A tryptophan set in a strand is the landmark of this site, a broad aromatic face with greasy neighbors and a few acidic ones. It belongs to ribosomal silencing factor RsfS from Candidatus Kinetoplastibacterium, a member of a family that binds the large ribosomal subunit and keeps it from joining the small one. The binder is a nanobody, numbered sequentially along the chain shown. Its structures are computed, and every effect on binding reported here comes from a computed interface score, not an experiment.

Target sequence: MCIDKLQQNIIEILEDLKSQDIVILDTKSNTILFDKMIITTSSSNRHGRAIATNLYKTKNKLNKSIKIEGVENGDWIIVDLEDIVVHIMQKDYRDLYDLESLWNK

Starting binder: QVQLVESGGGLVQAGGSLRLSCAASGIDISTYSMAWYRQDPGKQRALVARITEDGGIKYDDSVKGRFTISRDNAKNTVHLQMNSLKPEDTAVYYCNALRIREALAYWGQGTQVTVSS

Folding the sequences together gives this model.
């Protein structure tokens, strides 16, 4: 599956689940070995876990190995789809780490 | 247990210099993006400088040309050389270690920098 199609599938899931403020960043570098990062805001840890669960359930459709971090707490969840890494963050966590600024030139 | 310990803060007159150090234990910083943040009373912590695993560096605009971040992976330390200090640089400074792919973040307890006029 090409990265653009993977991205499109991920975005559709995020939109269907009503996540907020979806941002897509081109993150490929010598030390960051994924091509894209998708950042979105969850309204609660329960909402963030629901998003992560739905991404995981589609792993066969996406034809990707999926690793999930942070699901127990739920405030900042990472769904690692190899070429694309999805960050599902509550607002205060998203503001604190400001991951977007790492690529905002 | 992972621990980040800041040192080198203190009181200095405007125009002076300080060198902050961050000693890490329990992790190998060579695989972490390392940063210095500052915190003003009543505000969220804000990025001052970041140095990535491969040596990429980013500074907040207010400190460019005055501050220099560096890392010594062999000694497991990160430094912030702070030159031409201004009263506006007064804050608590925190060391941060970040592994983006794992949402793994560690923080030090902070060191006070006070710049008098």
């Amino acid at each position: 599956m090409c990265i653009d199609k993977l991205q499109q599938n991920i975005i559709e899931i995020l939109e269907d689940l009503k996540s907020q403020d979806i941002v897509i960043l081109d993150t490929k570098s010598n030390t960051i070995l994924f091509d894209k990062m998708i950042i979105t805001t969850s309204s609660s840890n329960r909402h963030g876990r629901a998003i992560a669960t739905n991404l995981y359930k589609t792993k066969n459709k996406l034809n990707k190995s999926i690793k999930i971090e942070g699901v127990e707490n739920g405030d900042w969840i990472i769904v690692d789809l190899e070429d694309i890494v999805v960050h599902i963050m509550q607002k205060d966590y998203r503001d604190l780490y400001d991951l977007e600024s790492l690529w905002n030139k | 247990q992972v621990q980040l310990v800041e040192s080198g803060g203190g009181l200095v007159q405007a125009g002076g210099s300080l060198r902050l150090s961050c000693a890490a234990s329990g992790i190998d910083i060579s695989t972490y993006s390392m940063a210095w943040y500052r915190q003003d009373p009543g505000k969220q912590r804000a990025l001052v400088a970041r140095i990535t695993e491969d040596g990429g560096i980013k500074y907040d605009d207010s400190v460019k040309g005055r501050f220099t971040i560096s890392r010594d992976n062999a000694k497991n330390t990160v430094h912030l050389q702070m030159n031409s200090l201004k009263p506006e640089d007064t804050a608590v400074y925190y060391c941060n270690a970040l592994r983006i792919r794992e949402a793994l973040a560690y923080w030090g307890q902070g060191t006070q920098v006070t710049v008098s006029s």

The tryptophan is the target's Trp76. Beside it lie strand residues Ile78, Val85 and His87, and a helical stretch containing Tyr97, Leu99, Ser101, Leu102 and Trp103. Phe34 and the loop from Ser29 to Thr31 extend the surface, with acidic Glu69, Asp80 and Glu82 nearby. Each round tried one or more substitutions on the running best.

## Round 1: positions 100, 101 and 103

Once phenylalanine in place of Ile100, asparagine in place of Arg101 and phenylalanine in place of Ala103 were introduced, the modelled interaction between binder and target weakened. All three were dropped. In this CDR3 loop, Ile100 had rested on the target's Leu102, Arg101 had formed a salt bridge with Asp80, and Ala103 had sat against Trp76 and Ile78. No reliable pose was predicted for the variant, so its new contacts are unknown. Two added aromatic rings may simply have been too bulky.

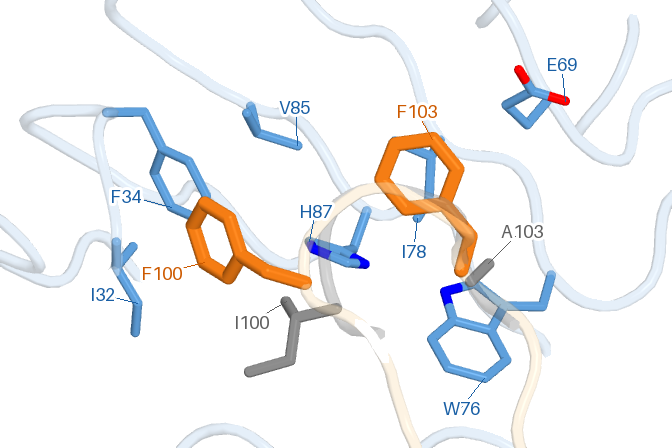
Phenylalanine in place of Ile100 and of Ala103, laid onto the earlier design's pose near target residues Trp76, Ile78 and His87, with old side chains gray, new ones orange and the target's blue. Dashes in these pictures mark polar contacts in a single prediction; the description keeps to bonds found in a majority of the models.

## Round 2: position 54

In the event of threonine in place of Asp54, affinity for the target would probably decrease, so aspartate stayed. This CDR2 residue had lain against the target's Thr31. The variant's pose was too uncertain to show what replaced that contact. As the only substitution in the round, it does carry the predicted loss; removing the negative charge is one possible reason.

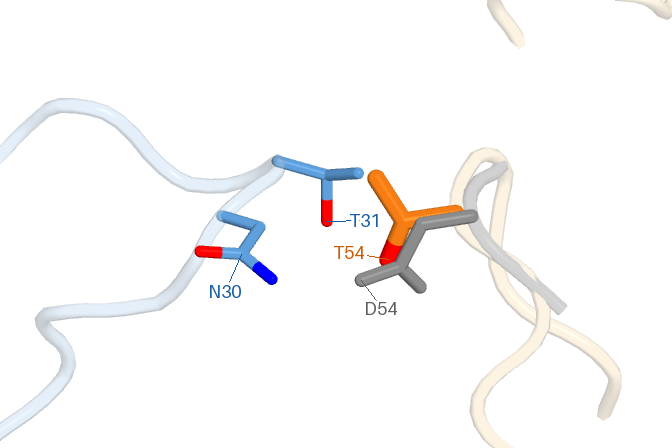
Threonine in place of Asp54, laid onto the earlier design's pose near target residues Asn30 and Thr31.

## Round 3: positions 52 and 101

It would seem, from the prediction, that serine in place of Thr52 with leucine in place of Arg101 left affinity for the target higher. Both were carried forward. Neither residue at CDR2 position 52 had a steady target contact. In CDR3, Arg101 had touched Phe34, paired with Asp80 and hydrogen-bonded to the backbone of Glu82; Leu101 kept only Phe34. A greasy side chain may suit that aromatic neighbor better than a charged one, though the two substitutions were not separated.

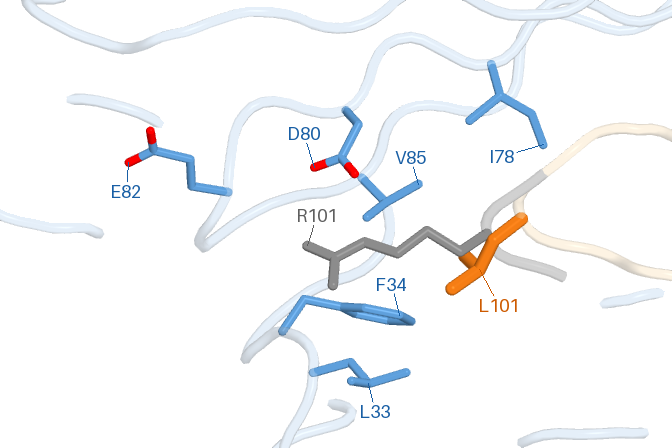
Leucine in place of Arg101, near target residues Phe34, Asp80, Glu82 and Val85.

## Round 4: positions 33 and 102

Within the binding region of the binder, isoleucine in place of Ser33 and arginine in place of Glu102 were together predicted to favor binding to the target. Both were kept. In CDR1, Ser33 had made no steady contact, whereas Ile33 reached the target's Leu102. In CDR3, Glu102 had only brushed Glu69 and Ile78; Arg102 formed a salt bridge with Glu69. Exchanging like charges for opposite ones probably helped, but the round cannot apportion the gain.

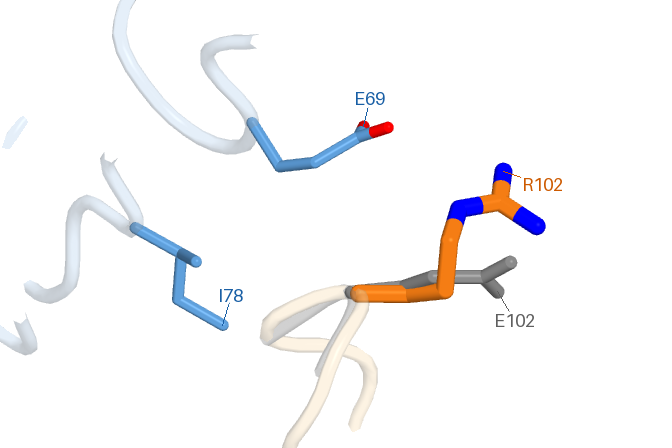
Arginine in place of Glu102, near target residues Glu69 and Ile78.

## Round 5: positions 56, 58 and 99

Taken alone, the variant with leucine in place of Gly56, tyrosine in place of Lys58 and asparagine in place of Arg99 was predicted to bind the target more tightly than the running best. All three went forward. In CDR2, Leu56 covered the target's Trp103, which Gly56 had not touched, while Tyr58 stayed against Ser101 as Lys58 had. In CDR3, Asn99 made only slight contact with Trp76. The new greasy contact at Trp103 is a plausible contributor, not a proven one.

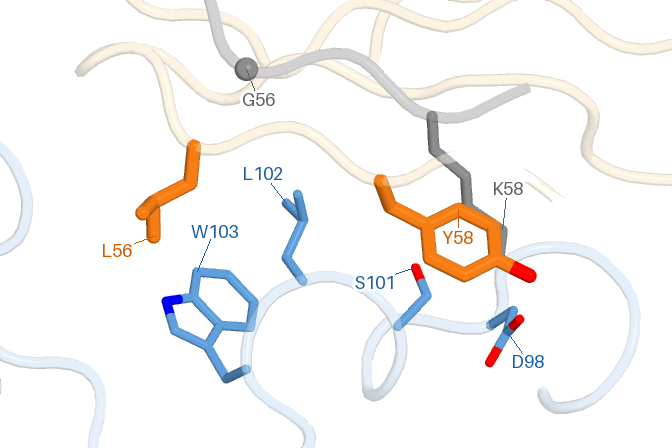
Tyrosine in place of Lys58 and leucine in place of Gly56, near target residues Ser101, Leu102 and Trp103.

## Round 6: positions 57 and 100

As a variant of the running best, the design with threonine in place of Ile57 and proline in place of Ile100 was predicted to be a far weaker binder of the target. Neither was kept. Ile57, in CDR2, had a marginal contact with Leu102 that Thr57 lost. Pro100 preserved the backbone hydrogen bond to His87 but gave up Ile100's contact with Leu99. Elsewhere, the binder's Asp54 and Leu56 lost their target contacts. Less greasy surface at both substituted positions may have contributed.

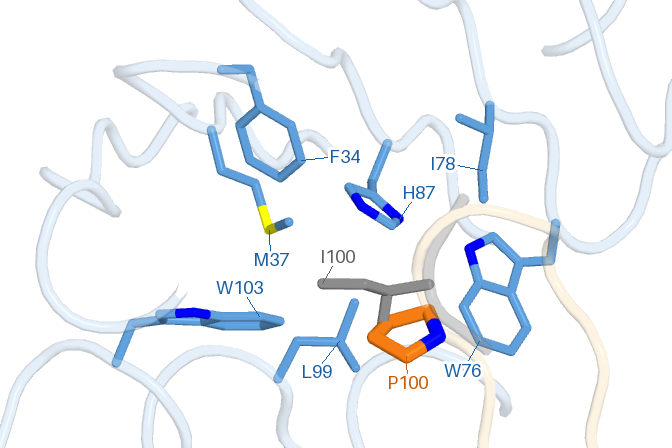
Proline in place of Ile100, near target residues Trp76, His87 and Leu99.

## Round 7: positions 50, 56 and 100

Once phenylalanine in place of Arg50, valine in place of Leu56 and serine in place of Ile100 were introduced, the predicted interaction between binder and target weakened greatly. The running best was unchanged. Arg50 had hydrogen-bonded to the backbones of Tyr97 and Asp98 and touched Leu102; Leu56 had covered Trp103; Ile100 had rested on Leu99. The variant had no trustworthy pose. Small, polar serine probably replaced isoleucine poorly, but the three effects remain entangled.

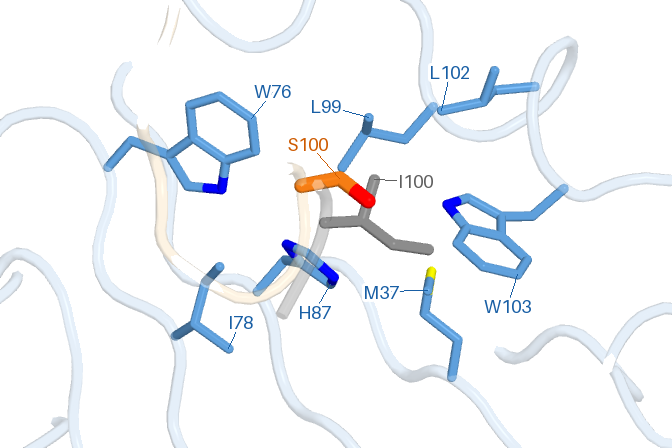
Serine in place of Ile100, near target residues Trp76, His87, Leu99 and Leu102.

## Round 8: positions 52, 54 and 105

In the event of aspartate in place of Ser52, tyrosine in place of Asp54 and isoleucine in place of Ala105, predicted affinity for the target would probably decrease by a wide margin. All three were discarded. Asp52 lost Ser52's light contact with Leu102. Tyr54 lost Asp54's hydrogen bond to Ser29 and only skimmed Thr31 and Ile32. In CDR3, Ile105 kept Ala105's contact with Tyr97 and added Trp76, yet the binder's Leu56 came away from Trp103. The added bulk may have disturbed neighboring contacts.

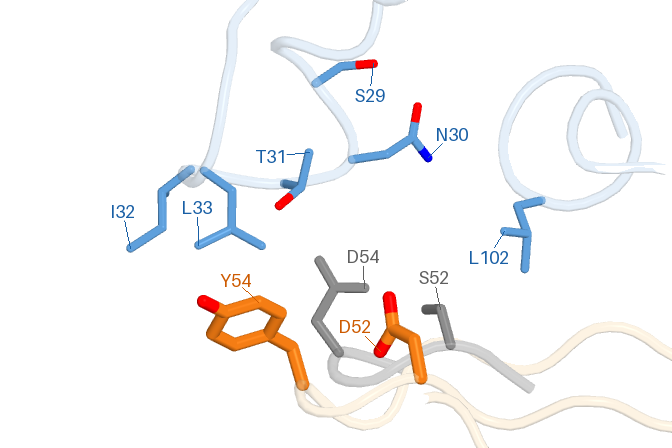
Tyrosine in place of Asp54 and aspartate in place of Ser52, near target residues Ser29, Thr31 and Leu102.

## Round 9: positions 52 and 98

It would seem, from the prediction, that threonine in place of Ser52 with methionine in place of Leu98 left affinity for the target lower. Both were rejected. Thr52 made the same slight contact with Leu102 as Ser52. In CDR3, Met98 kept Leu98's contacts with Trp76 and Tyr97 and added Leu99. Meanwhile the binder's Leu56 lost Trp103, and Ile100 lost its backbone hydrogen bond to His87. Those losses are consistent with the result, but do not show which substitution caused it.

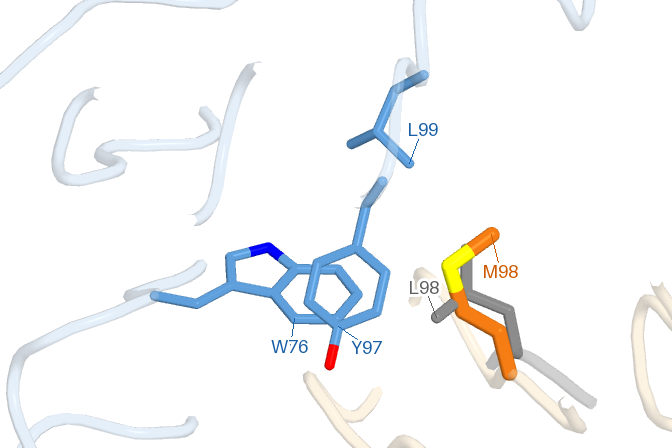
Methionine in place of Leu98, near target residues Trp76, Tyr97 and Leu99.

## Round 10: positions 96, 101 and 105

Within the binding region of the binder, arginine in place of Asn96, valine in place of Leu101 and leucine in place of Ala105 were together predicted to disfavor binding to the target strongly. None was retained. All three lie in CDR3. Asn96 had just met Tyr97, Leu101 had filled space against Phe34 and Val85, and Ala105 had lain on Tyr97. The variant's contacts could not be modelled with confidence. Larger side chains at 96 and 105 may have crowded the interface.

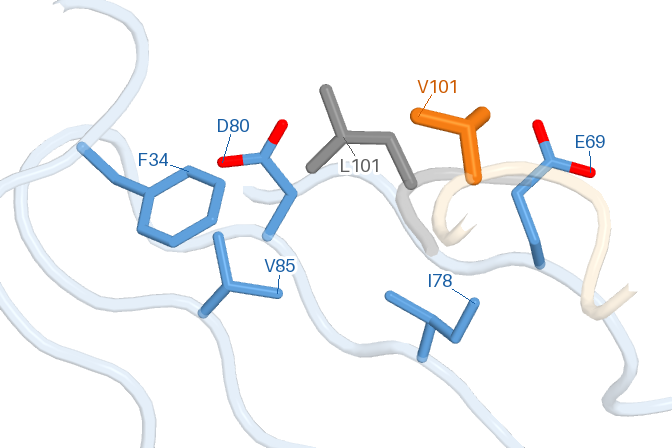
Valine in place of Leu101, near target residues Phe34, Ile78 and Val85.

## Round 11: positions 33 and 100

Taken alone, the variant with asparagine in place of Ile33 and valine in place of Ile100 was predicted to bind the target much less tightly than the running best. Both isoleucines stayed. Asn33 still touched Leu102, and Val100 still touched Leu99 but lost the backbone hydrogen bond to His87. The binder's Asp54 and Leu56 also lost their contacts. Polar asparagine is probably a poorer partner for greasy Leu102.

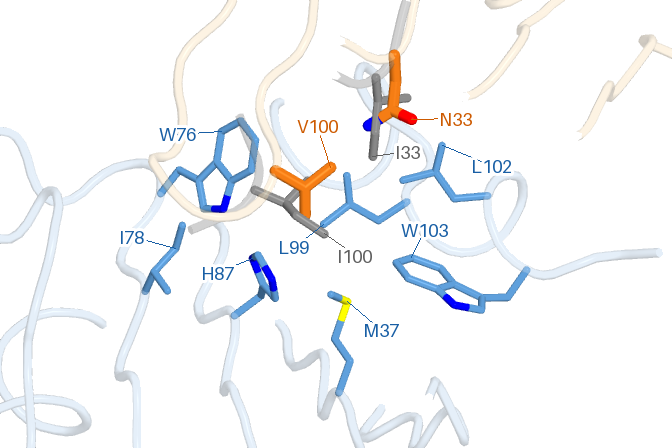
Valine in place of Ile100 and asparagine in place of Ile33, near target residues His87, Leu99 and Leu102.

## Round 12: positions 33 and 58

As a variant of the running best, the design with arginine in place of Ile33 and glycine in place of Tyr58 was predicted to be a far weaker binder of the target. Neither advanced. Arg33 still lay against Leu102, but Gly58 lost Tyr58's contact with Ser101. The binder's Asp54 also lost its hydrogen bond to Ser29. Glycine, with no side chain to offer, probably left part of the helix uncovered.

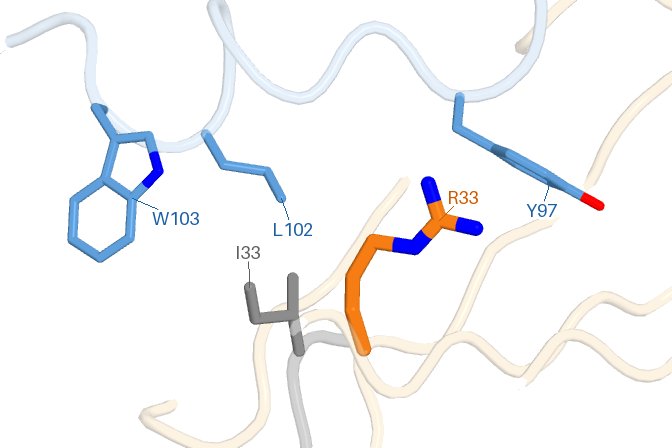
Arginine in place of Ile33, near target residues Tyr97, Leu102 and Trp103.

## Round 13: position 50

Once asparagine in place of Arg50 was introduced, the predicted interaction between binder and target strengthened. Asparagine was carried forward. Arg50 had hydrogen-bonded to the backbones of Tyr97 and Asp98; Asn50 kept only the contact with Leu102, while the binder's Ile100 gained Trp76. Here one substitution accounts for the whole predicted gain. The contacts alone do not explain it, though a smaller, uncharged side chain may fit better beside leucine.

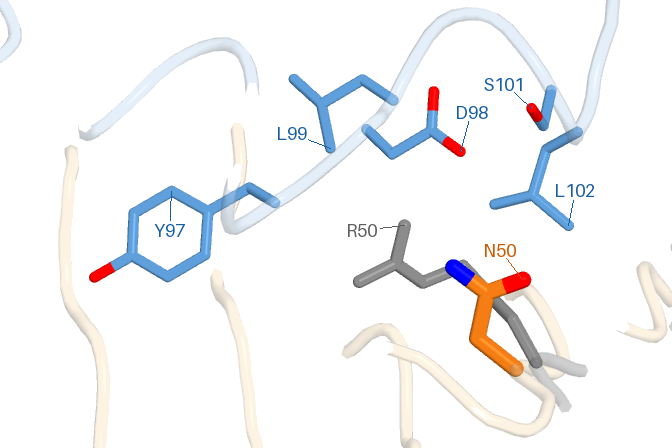
Asparagine in place of Arg50, near target residues Tyr97, Asp98 and Leu102.

## Round 14: positions 50 and 102

In the event of aspartate in place of Asn50 and glutamine in place of Arg102, predicted affinity for the target would probably decrease markedly. Both were set aside. Asn50 had touched Leu102, and Arg102 now made only light contact with Glu69 and Ile78. No dependable pose emerged for the variant. Glutamine gives up the positive charge facing Glu69, a likely disadvantage, but the pair was not tested separately.

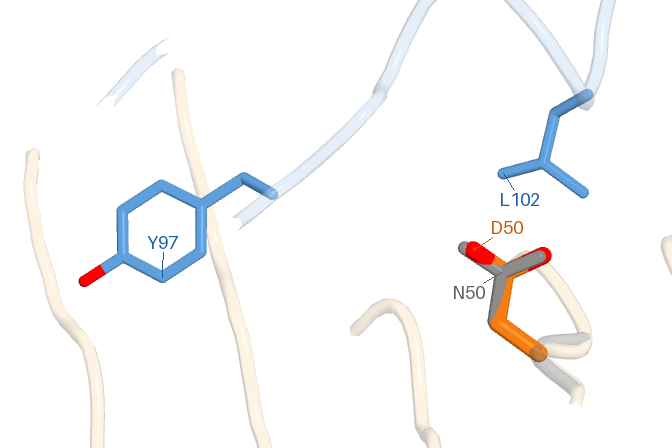
Aspartate in place of Asn50, laid onto the earlier design's pose near target residues Tyr97 and Leu102.

## Round 15: positions 100 and 101

It would seem, from the prediction, that valine in place of Ile100 with serine in place of Leu101 left affinity for the target far lower. Both were refused. Val100 kept the backbone hydrogen bond to His87 and the contact with Leu99, but lost Trp76. Ser101 made only faint contact with Phe34, Glu69 and Ile78, where Leu101 had rested firmly on Phe34 and Val85. Short, polar serine probably filled that greasy spot poorly.

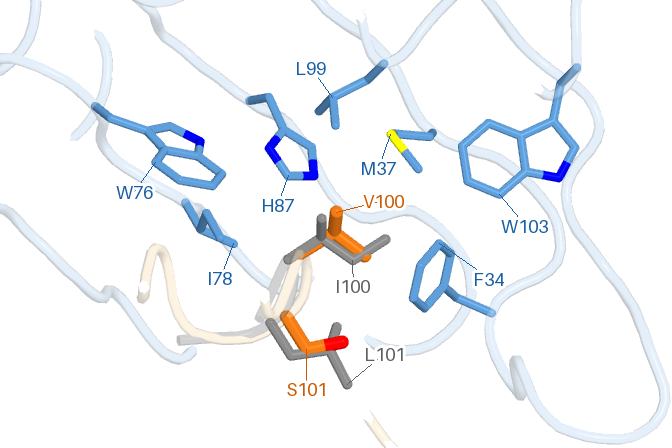
Valine in place of Ile100 and serine in place of Leu101, near target residues Phe34, Trp76, His87 and Leu99.

## Round 16: positions 50, 58 and 101

Within the binding region of the binder, aspartate in place of Asn50, leucine in place of Tyr58 and arginine in place of Leu101 were together predicted to disfavor binding to the target strongly. None was adopted. Asp50 hardly met Leu102, while Leu58 touched Ser101, Leu102 and Lys105. Arg101 regained the salt bridge with Asp80 and the hydrogen bond to the backbone of Glu82, but lost Val85. Those polar contacts evidently did not offset the variant's other costs in the prediction.

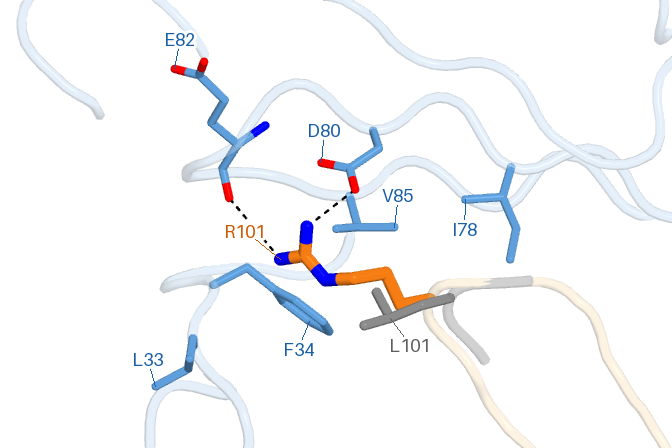
Arginine in place of Leu101, near target residues Phe34, Asp80, Glu82 and Val85.

## The best design and its lessons

The overall best was the design from round 13, predicted to bind far better than the start.

Final binder: QVQLVESGGGLVQAGGSLRLSCAASGIDISTYIMAWYRQDPGKQRALVANISEDGLIYYDDSVKGRFTISRDNAKNTVHLQMNSLKPEDTAVYYCNALNILRALAYWGQGTQVTVSS

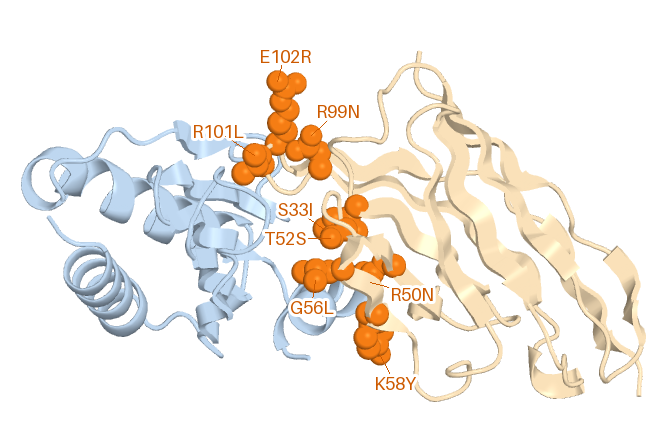
The whole final complex, with the target pale blue, the binder pale orange and the side chains that differ from the start shown as orange spheres.

The predictions favor a greasy CDR3 core. Isoleucine at 100 meets Trp76 and Leu99, and its backbone bonds to His87; phenylalanine, proline, serine and valine all appeared in losing combinations. Leucine at 101 suits Phe34 and Val85, and leucine at 98 covers Trp76 and Tyr97. Alanine at 103 and 105 fits close to the aromatic residues, where every larger side chain tried came in a losing set.

Along the helix, the predictions favor isoleucine at 33 against Leu102, leucine at 56 against Trp103 and tyrosine at 58 against Ser101. Position 50 favors small, neutral asparagine: that gain was isolated, while aspartate and phenylalanine lost only in company. Aspartate at 54 is worth keeping near Thr31, since threonine alone was predicted to weaken binding. Arginine at 102 suits acidic Glu69, though its contact was light in later models.

What to avoid, on this evidence, is polar or shortened side chains in the greasy core, extra bulk at the alanines, and trading leucine at 101 for a salt bridge. Most of these warnings come from combined substitutions, so they remain provisional.